Designing a minibinder against FliW

The target is the flagellar assembly factor FliW from Paraliobacillus. Its binding site combines an exposed strand edge with a largely hydrophobic surface bordered by loops and short helices.

Target sequence: MKIQTKYHGEIEITNDEVINFFKGIPGFSDEDKFILLDLQENSLFQVLQSIKTKDLGFIVIDPYHVYSDYAFDLDDQTVENLEITSPEQVKVLAIVSVEDPFEKSTLNLQAPLVINQVNLCAKQYVTNDKNHFIKAPLQPLKQRSEE

Starting binder, 89 residues: HLRMPESKESLEVLEERGDSLEGQIILLRAHLAFPKHLAAFVKAYKSKDEELRRLALELIRLDEEGASEEEKRRVIRRIERRLEEVAAQ

Predicted complex (target, then binder):
């Protein structure tokens, strides 16, 4: 089928690429179907694009690439709801909030997206670590002489 | 419960492959600011040609400074011209 996208124009997709968010994404509960698009070949950044709403696309990245010590516990209810049977099934992404100026852009470490890559079921999961800021700097190493 | 992440790829491994986080952020910025010219920007930024790399970084700096669209397009045209020169060598 063909969909309209925020960053990639019109693209053709198949149903086996569609990610289903369990009860939608908080704040967008009527949006439960997304596809994951690379910004470019071999990019760490991707777009989680709504299949029905052109202008709804979240810029996402695996938070480990930005914060190498990032870790959290996934509770048993979520493991059950997403039908996770082994840990290698799980993909973790964090939503990037692009700011102006761009150097103020942030990564939501408190509420990562958890995706079962086998069945493409997903949920935005709230961690319980006080150090997981909603607005963690996207560029933690860039504040040397600029401040 | 289940501890995440299950598997990891370190920043050192990414840098070894030439895929530094800093470089990936520059590419994200370019995708947002220069979508119609992204392919040319990527070729310039990843080029071994020093002038192409300099022009790519100049374009990013102009965007950071809020330069006019005309100034940015001028640099884009220089990138495109230099890419053709390098390809024709």

The binder pairs a short N-terminal strand with FliW's Phe72 and Leu74, and lays its first helix across FliW's Phe45, Ile59 and Phe102. All structures and binding outcomes here come from prediction rather than measurement. Each variant is compared with the baseline, the best design so far, and its mutations carry forward only if it becomes the new baseline. Mutations always refer to the binder.

Q: Binder Leu28, in the first helix, rests against FliW's Phe45, Ile59 and Phe102. With L28E, would the predicted complex be more or less stable?

A: Far less stable. No reliable bound arrangement emerges, so the new contacts are unknown. Burying a charged carboxylate among hydrophobic side chains is probably too costly.

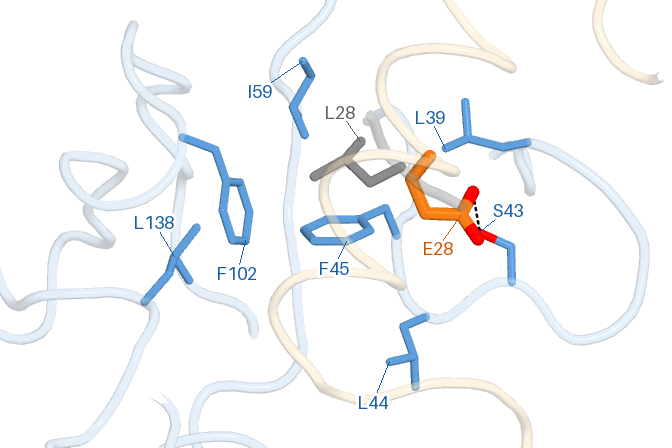
L28E near FliW's Phe45, Ile59 and Phe102, with the old side chain gray, the new one orange and target residues blue. Only one of the repeated predictions is pictured each time, with dashes for its possible hydrogen bonds; the text follows the consensus of the predictions, so the two can differ.

Q: Leu2, in the binder's strand, makes a backbone hydrogen bond with FliW's Leu74 and touches its Val79 and Pro87. Is L2W expected to strengthen binding?

A: No, it is probably neutral. Tryptophan keeps those contacts and adds FliW's Ile84, Thr85 and Ser86, but covering this extra surface seems to be worth little.

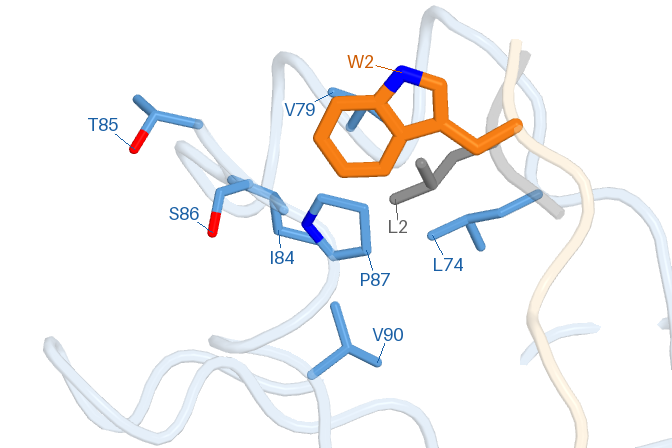
L2W beside FliW's Leu74, Val79, Ile84 and Pro87.

Q: Lys8 lies in a binder loop and has no lasting contact with the target. Is FliW predicted to be bound less tightly after K8L?

A: No, about equally tightly. Leucine only grazes FliW's Tyr64, presumably burying too little surface to matter.

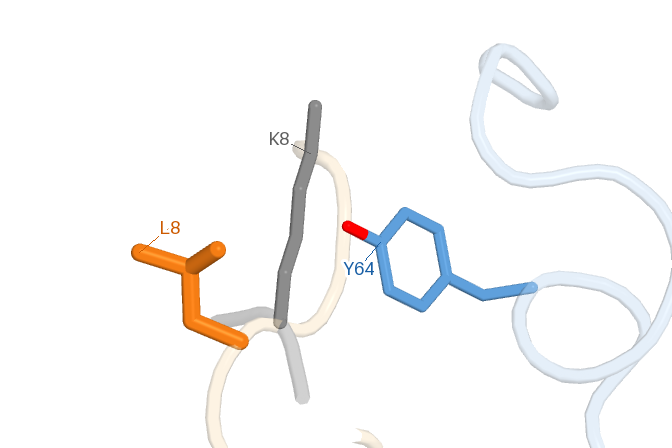
K8L with FliW's Tyr64.

Q: Along the binder's first helix, Gln24 touches FliW's Ser43, Leu44 and Phe45 and hydrogen-bonds to the Leu44 backbone. Binder Ile25 meets FliW's Phe45, Phe102 and Gln139, and binder Leu32 meets FliW's Tyr7, Ile59 and Val98. Would Q24L+I25T+L32Q make the modelled complex more or less stable?

A: Much less stable, and the binder cannot be placed with confidence. Removing a hydrogen-bonding side chain while making two hydrophobic positions more polar plausibly spoils the fit, though no single mutation can be blamed.

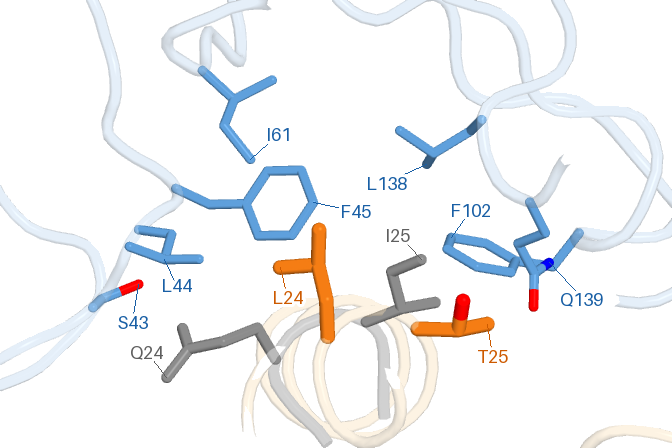
Q24L and I25T laid onto the earlier pose, near FliW's Leu44, Phe45 and Phe102.

Q: The binder's terminal His1 lies against FliW's Asp73 and hydrogen-bonds through its backbone to FliW's Asp76. Is H1R likely to strengthen predicted binding?

A: No, it makes little difference. Arginine keeps both contacts, and binder Leu2 settles against FliW's Leu74. No salt bridge appears despite the nearby aspartates, which may be why the charge brings nothing.

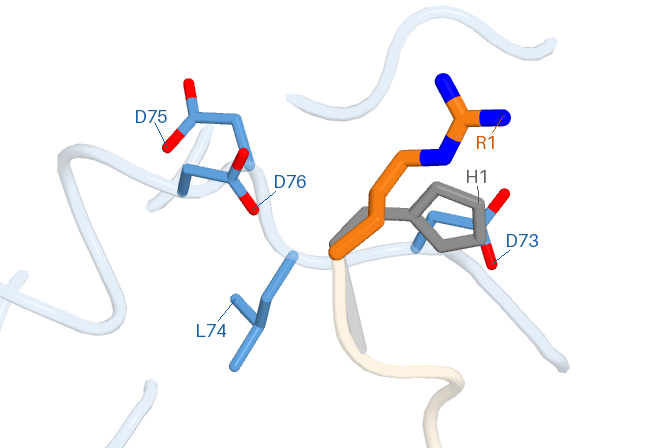
H1R near FliW's Asp73 and Asp76.

Q: Binder Leu27 touches FliW's Gln40, which Val42 in the binder's second helix also brushes, while binder Leu28 sits against FliW's Phe45, Ile59 and Phe102. Should we expect looser binding after L27W+L28R+V42A?

A: Yes, far looser, with no dependable model of the complex. A charge at position 28 is a reasonable suspect, as with L28E, but the other mutations may contribute.

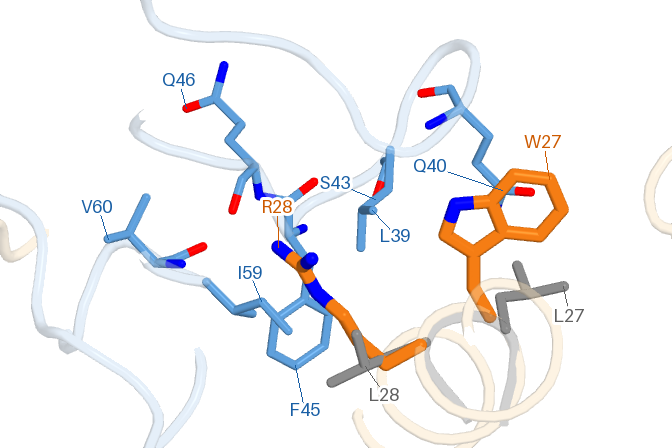
L27W and L28R laid onto the earlier pose, near FliW's Gln40, Phe45 and Ile59.

Q: Glu6, in the loop after the binder's strand, leans on FliW's Pro87. If E6P went in, would the computed complex be more or less stable?

A: About equally stable. Proline touches FliW's Tyr64 instead, and binder Ser10 gains a hydrogen bond to FliW's Asp62. The loop appears to trade contacts of similar value.

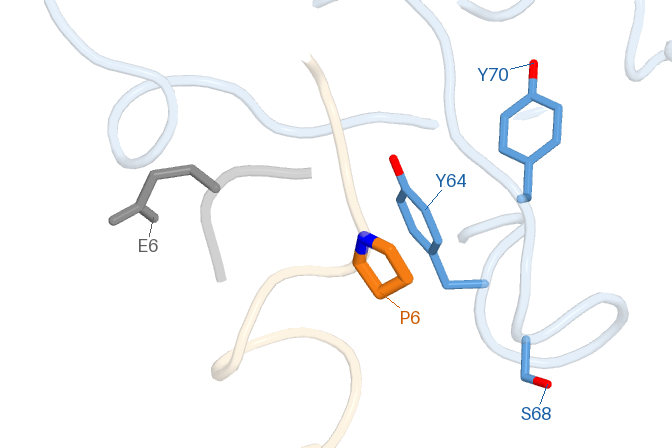
E6P near FliW's Tyr64, Ser68 and Tyr70, with the old binder laid onto the new pose.

Q: E6D shortens that same glutamate beside FliW's Pro87 while keeping its charge. Is it predicted to strengthen binding?

A: No, it is probably neutral. Aspartate just reaches FliW's Tyr64, and binder Ser7 comes to rest on that tyrosine, again suggesting an adaptable loop.

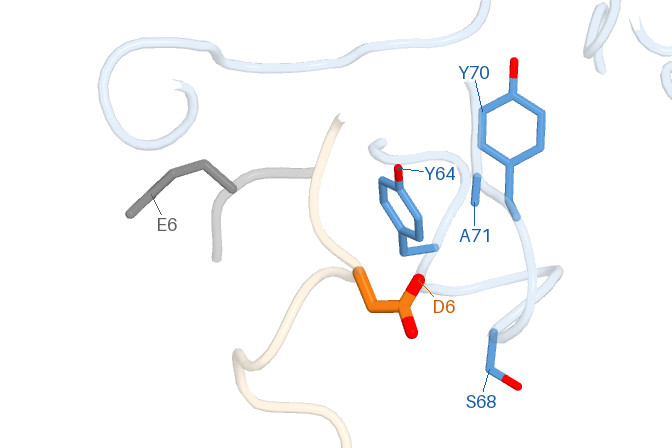
E6D near FliW's Tyr64, Tyr70 and Ala71, with the old binder laid onto the new pose.

Q: L28F puts an aromatic ring where the binder's leucine meets FliW's Phe45, Ile59 and Phe102. Will the target be bound less tightly in the prediction?

A: Yes, much less tightly. The binder finds no convincing placement. Hydrophobicity alone seems insufficient here, and the ring may be the wrong size or shape.

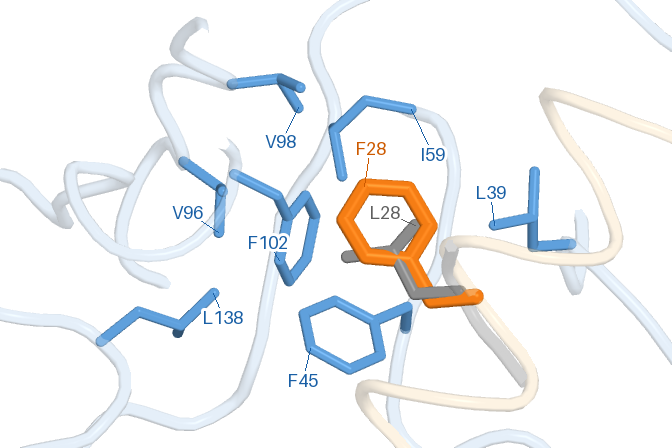
L28F among FliW's Phe45, Ile59, Val96 and Phe102.

Q: His31, late in the binder's first helix, contacts FliW's Tyr7 and Leu39. Would H31F leave the predicted complex more or less stable?

A: More stable, and this variant becomes the baseline. Phenylalanine keeps both contacts and adds FliW's His8 and Val47, while binder Val42 closes in on FliW's Gln40. A nonpolar ring probably suits this largely hydrophobic patch better than histidine's polar one.

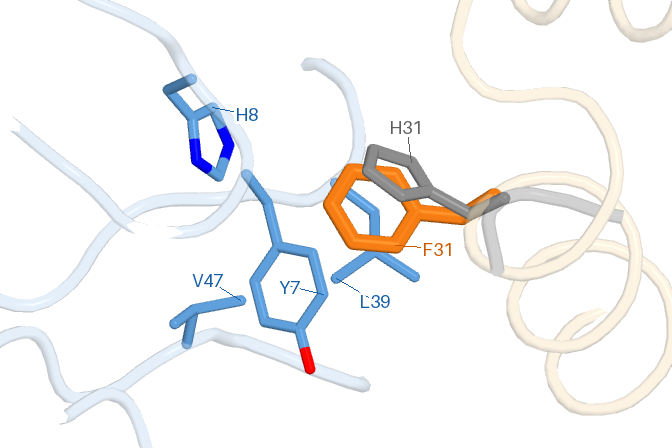
H31F with FliW's Tyr7, His8, Leu39 and Val47.

Q: In this baseline, the binder's loop residue Glu6 has no consistent partner on the target. Is E6S expected to strengthen binding?

A: No, it is probably neutral. Serine touches FliW's Pro87 and hydrogen-bonds to its backbone, and binder Leu11 meets FliW's His65. The new bond may merely replace one with water.

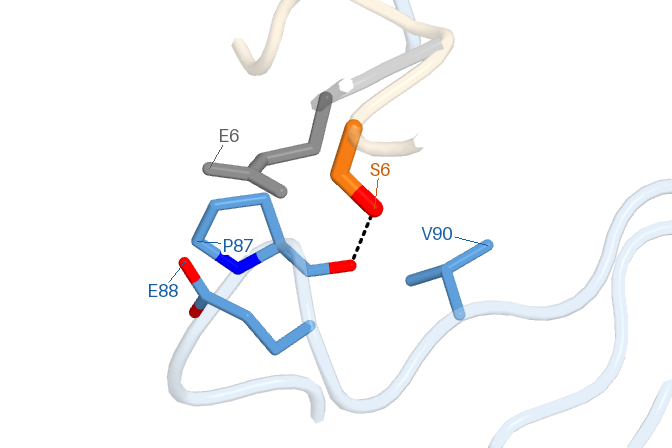
E6S near FliW's Pro87, Glu88 and Val90.

Q: Arg3 in the binder's strand touches FliW's Ala71 and forms a salt bridge with its Asp73. In the first helix, binder Leu11 touches FliW's Tyr64, and binder Phe31 meets FliW's Tyr7, His8, Leu39 and Val47. Is looser binding predicted after R3L+L11Y+F31N?

A: Yes, far looser. Leu3 loses the salt bridge and only skims FliW's Phe72 and Pro87, Tyr11 finds no regular partner, and Asn31 keeps only FliW's Leu39. Binder Leu28 and Leu32 also lose some packing, while hydrogen bonds shift around FliW's Asn42 and Ser43. Losing the ring at 31 probably matters, although its effect is not isolated.

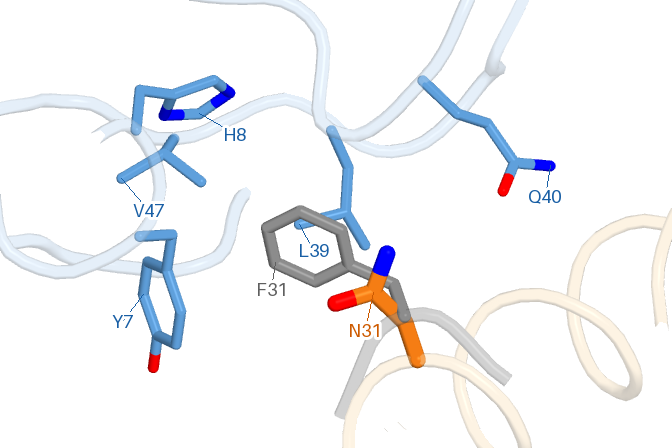
F31N with FliW's Tyr7, His8, Leu39 and Val47.

Q: Binder Glu6 lacks a firm contact, binder Gln24 lies against FliW's Leu44 and Phe45 and bonds to the Leu44 backbone, and Leu38 in the binder's second helix grazes FliW's Leu39. With E6S+Q24E+L38Y, would the modelled complex be more or less stable?

A: More stable, so all three mutations join the baseline. Ser6 bonds to the backbone of FliW's Pro87, Glu24 keeps the glutamine's contacts, and Tyr38 sits against FliW's Leu39. Both Glu24 and Tyr38 hydrogen-bond to FliW's Gln40. Since E6S alone is neutral, the gain plausibly comes from one or both of these two.

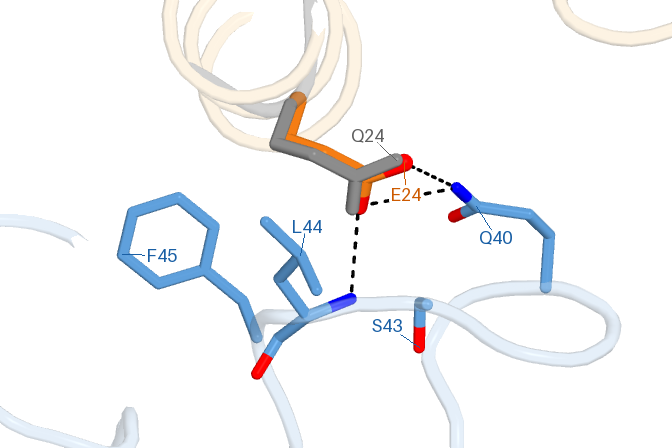
Q24E beside FliW's Gln40, Ser43, Leu44 and Phe45.

Q: Leu21, in the binder's first helix, rests on FliW's Val66. Is L21Y likely to strengthen computed binding?

A: No, it is about even. Tyrosine keeps that contact, reaches FliW's Phe45 and bonds to the backbone of its Leu138. Binder Leu2 and Ile25 gain packing, but binder Pro5 and Ser6 lose contacts, so the changes may cancel.

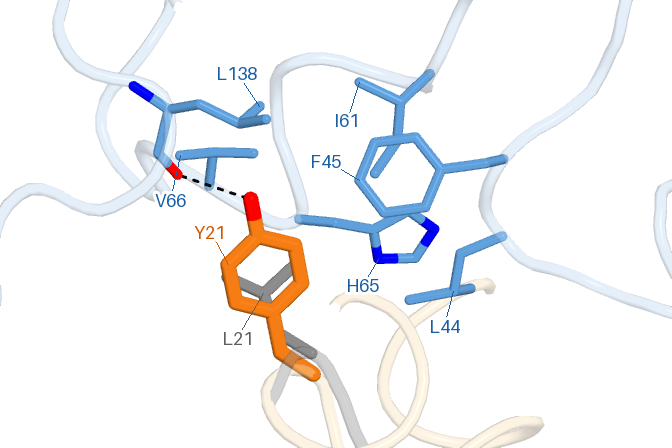
L21Y near FliW's Phe45, Val66 and Leu138.

Q: Binder Leu28 now touches FliW's Leu39 as well as its Phe45, Ile59 and Phe102. Is the target expected to be bound less tightly after L28F on this baseline?

A: Yes, far less tightly. The ring keeps those partners and adds FliW's Val96 and Val98. Binder Pro5 and Ser6 lose contacts, but they also do so in the neutral L21Y, so the contacts do not explain the drop. Crowding is a possible cause.

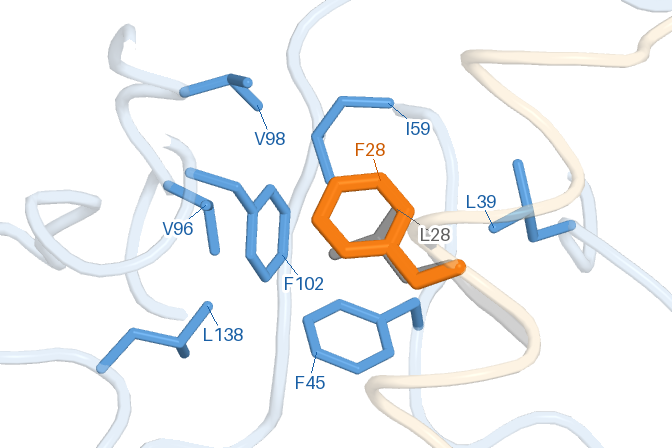
L28F among FliW's Leu39, Phe45, Val96, Val98 and Phe102.

Q: In the binder's first helix, Leu27 brushes FliW's Gln40, Leu28 fills the hydrophobic site just described, and Leu32 touches FliW's Tyr7 and Val98. Would L27Q+L28M+L32H make the predicted complex more or less stable?

A: Much less stable. Gln27 has no lasting contact, Met28 keeps the leucine's partners, and His32 exchanges FliW's Tyr7 for its Phe102. Binder Phe31 loses FliW's His8, while binder Glu64 gains a salt bridge to FliW's Lys142. A polar residue at 32 or a poorer fit at 28 could be responsible, but the effects cannot be separated.

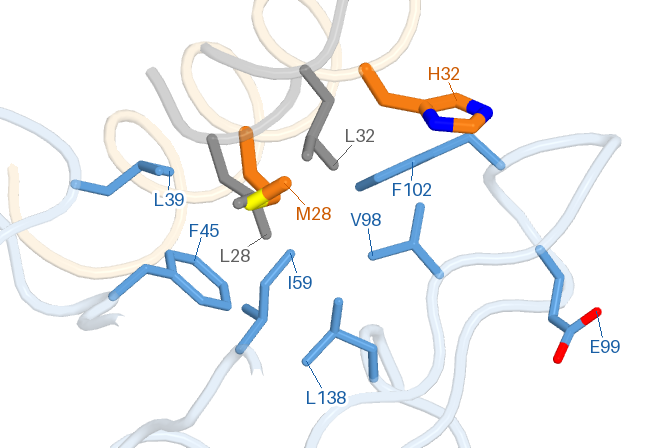
L28M and L32H near FliW's Phe45, Ile59, Val98 and Phe102.

Q: L21S puts a small polar side chain where binder Leu21 meets FliW's Val66. Is it predicted to strengthen binding?

A: No, it probably weakens it. Serine bonds to the backbone of FliW's His65 but gives up Val66, and binder Phe31 loses FliW's His8. Since tyrosine is tolerated, this position seems to need enough bulk to cover Val66.

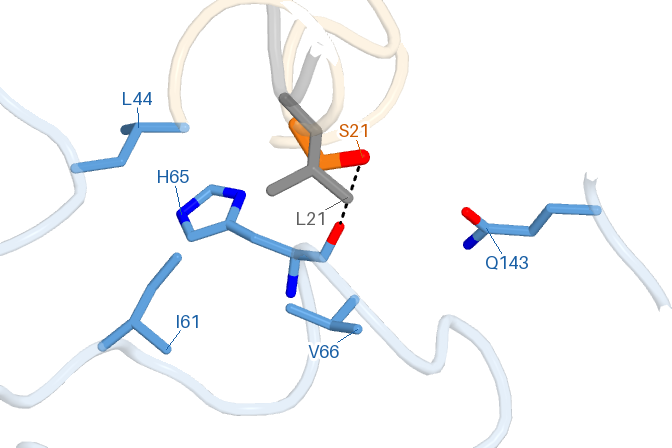
L21S near FliW's Leu44, His65 and Val66.

Q: In the binder's strand, Leu2 and Met4 pair with the backbone of FliW's Leu74 and Phe72, and Arg3 forms a salt bridge with FliW's Asp73. Met4 also touches FliW's Val90 and Val92. Will modelled binding be looser after L2S+R3K+M4F?

A: No, about equally tight. Yet none of the new residues holds on to the target, and binder His1 and Ser6 lose their hydrogen bonds to it. The contacts do not account for this outcome, though the strand may contribute less than its appearance suggests.

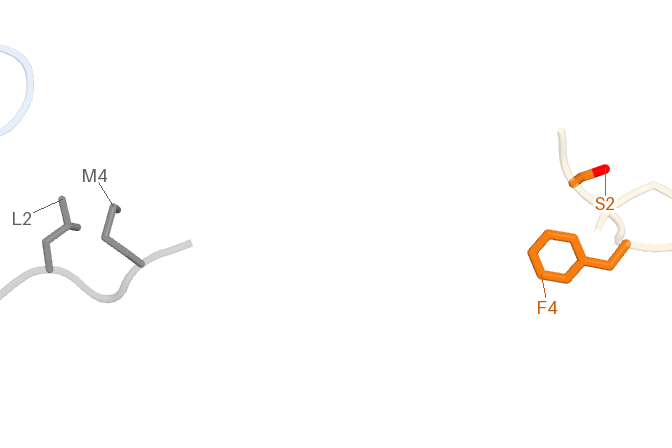
L2S and M4F, with the old binder laid onto the new pose and no target residue near enough to draw.

Q: Ile25, in the binder's first helix, contacts FliW's Phe45, Phe102 and Gln139. With I25F, would the computed complex be more or less stable?

A: About equally stable. The ring swaps FliW's Phe102 for its Leu138, and binder Ser6 lets go of FliW's Pro87. One hydrophobic contact apparently substitutes for another.

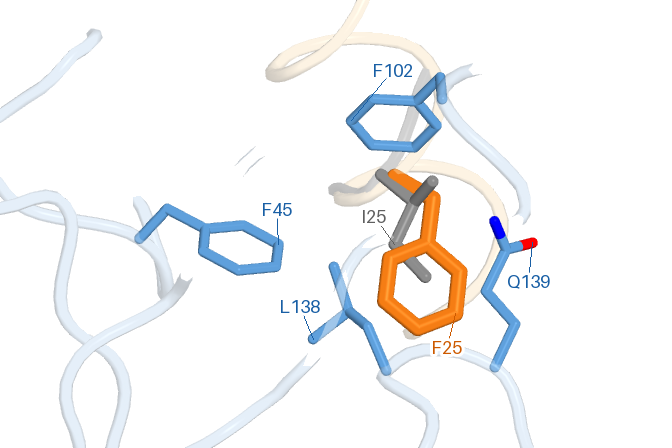
I25F with FliW's Phe45, Phe102, Leu138 and Gln139.

The best design overall carries E6S+Q24E+H31F+L38Y. It is predicted to bind far better than the starting binder, with a confidently modelled interface.

Final sequence: HLRMPSSKESLEVLEERGDSLEGEIILLRAFLAFPKHYAAFVKAYKSKDEELRRLALELIRLDEEGASEEEKRRVIRRIERRLEEVAAQ

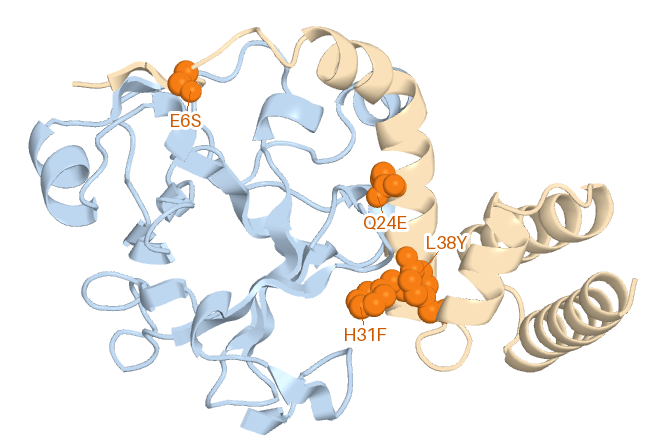
The final complex, with FliW pale blue, the binder pale orange and side chains that differ from the start as orange spheres.

The predictions favor a binder anchored by the hydrophobic face of its first helix. Position 28 prefers leucine against FliW's Leu39, Phe45, Ile59 and Phe102, and position 31 prefers phenylalanine against FliW's Tyr7, His8, Leu39 and Val47. Position 21 takes a bulky residue such as leucine or tyrosine, and position 25 accepts isoleucine or phenylalanine. Leucine is the safer choice at 32, although its replacements appear only in combinations. Beside this core, the predictions favor binder Glu24 and Tyr38 together as hydrogen-bond partners for FliW's Gln40.

The binder's N-terminal strand and loop tolerate many changes with little predicted gain. The things to avoid are a charge or an aromatic ring at 28, a small polar residue at 21, and combinations that make positions 25, 31 or 32 polar.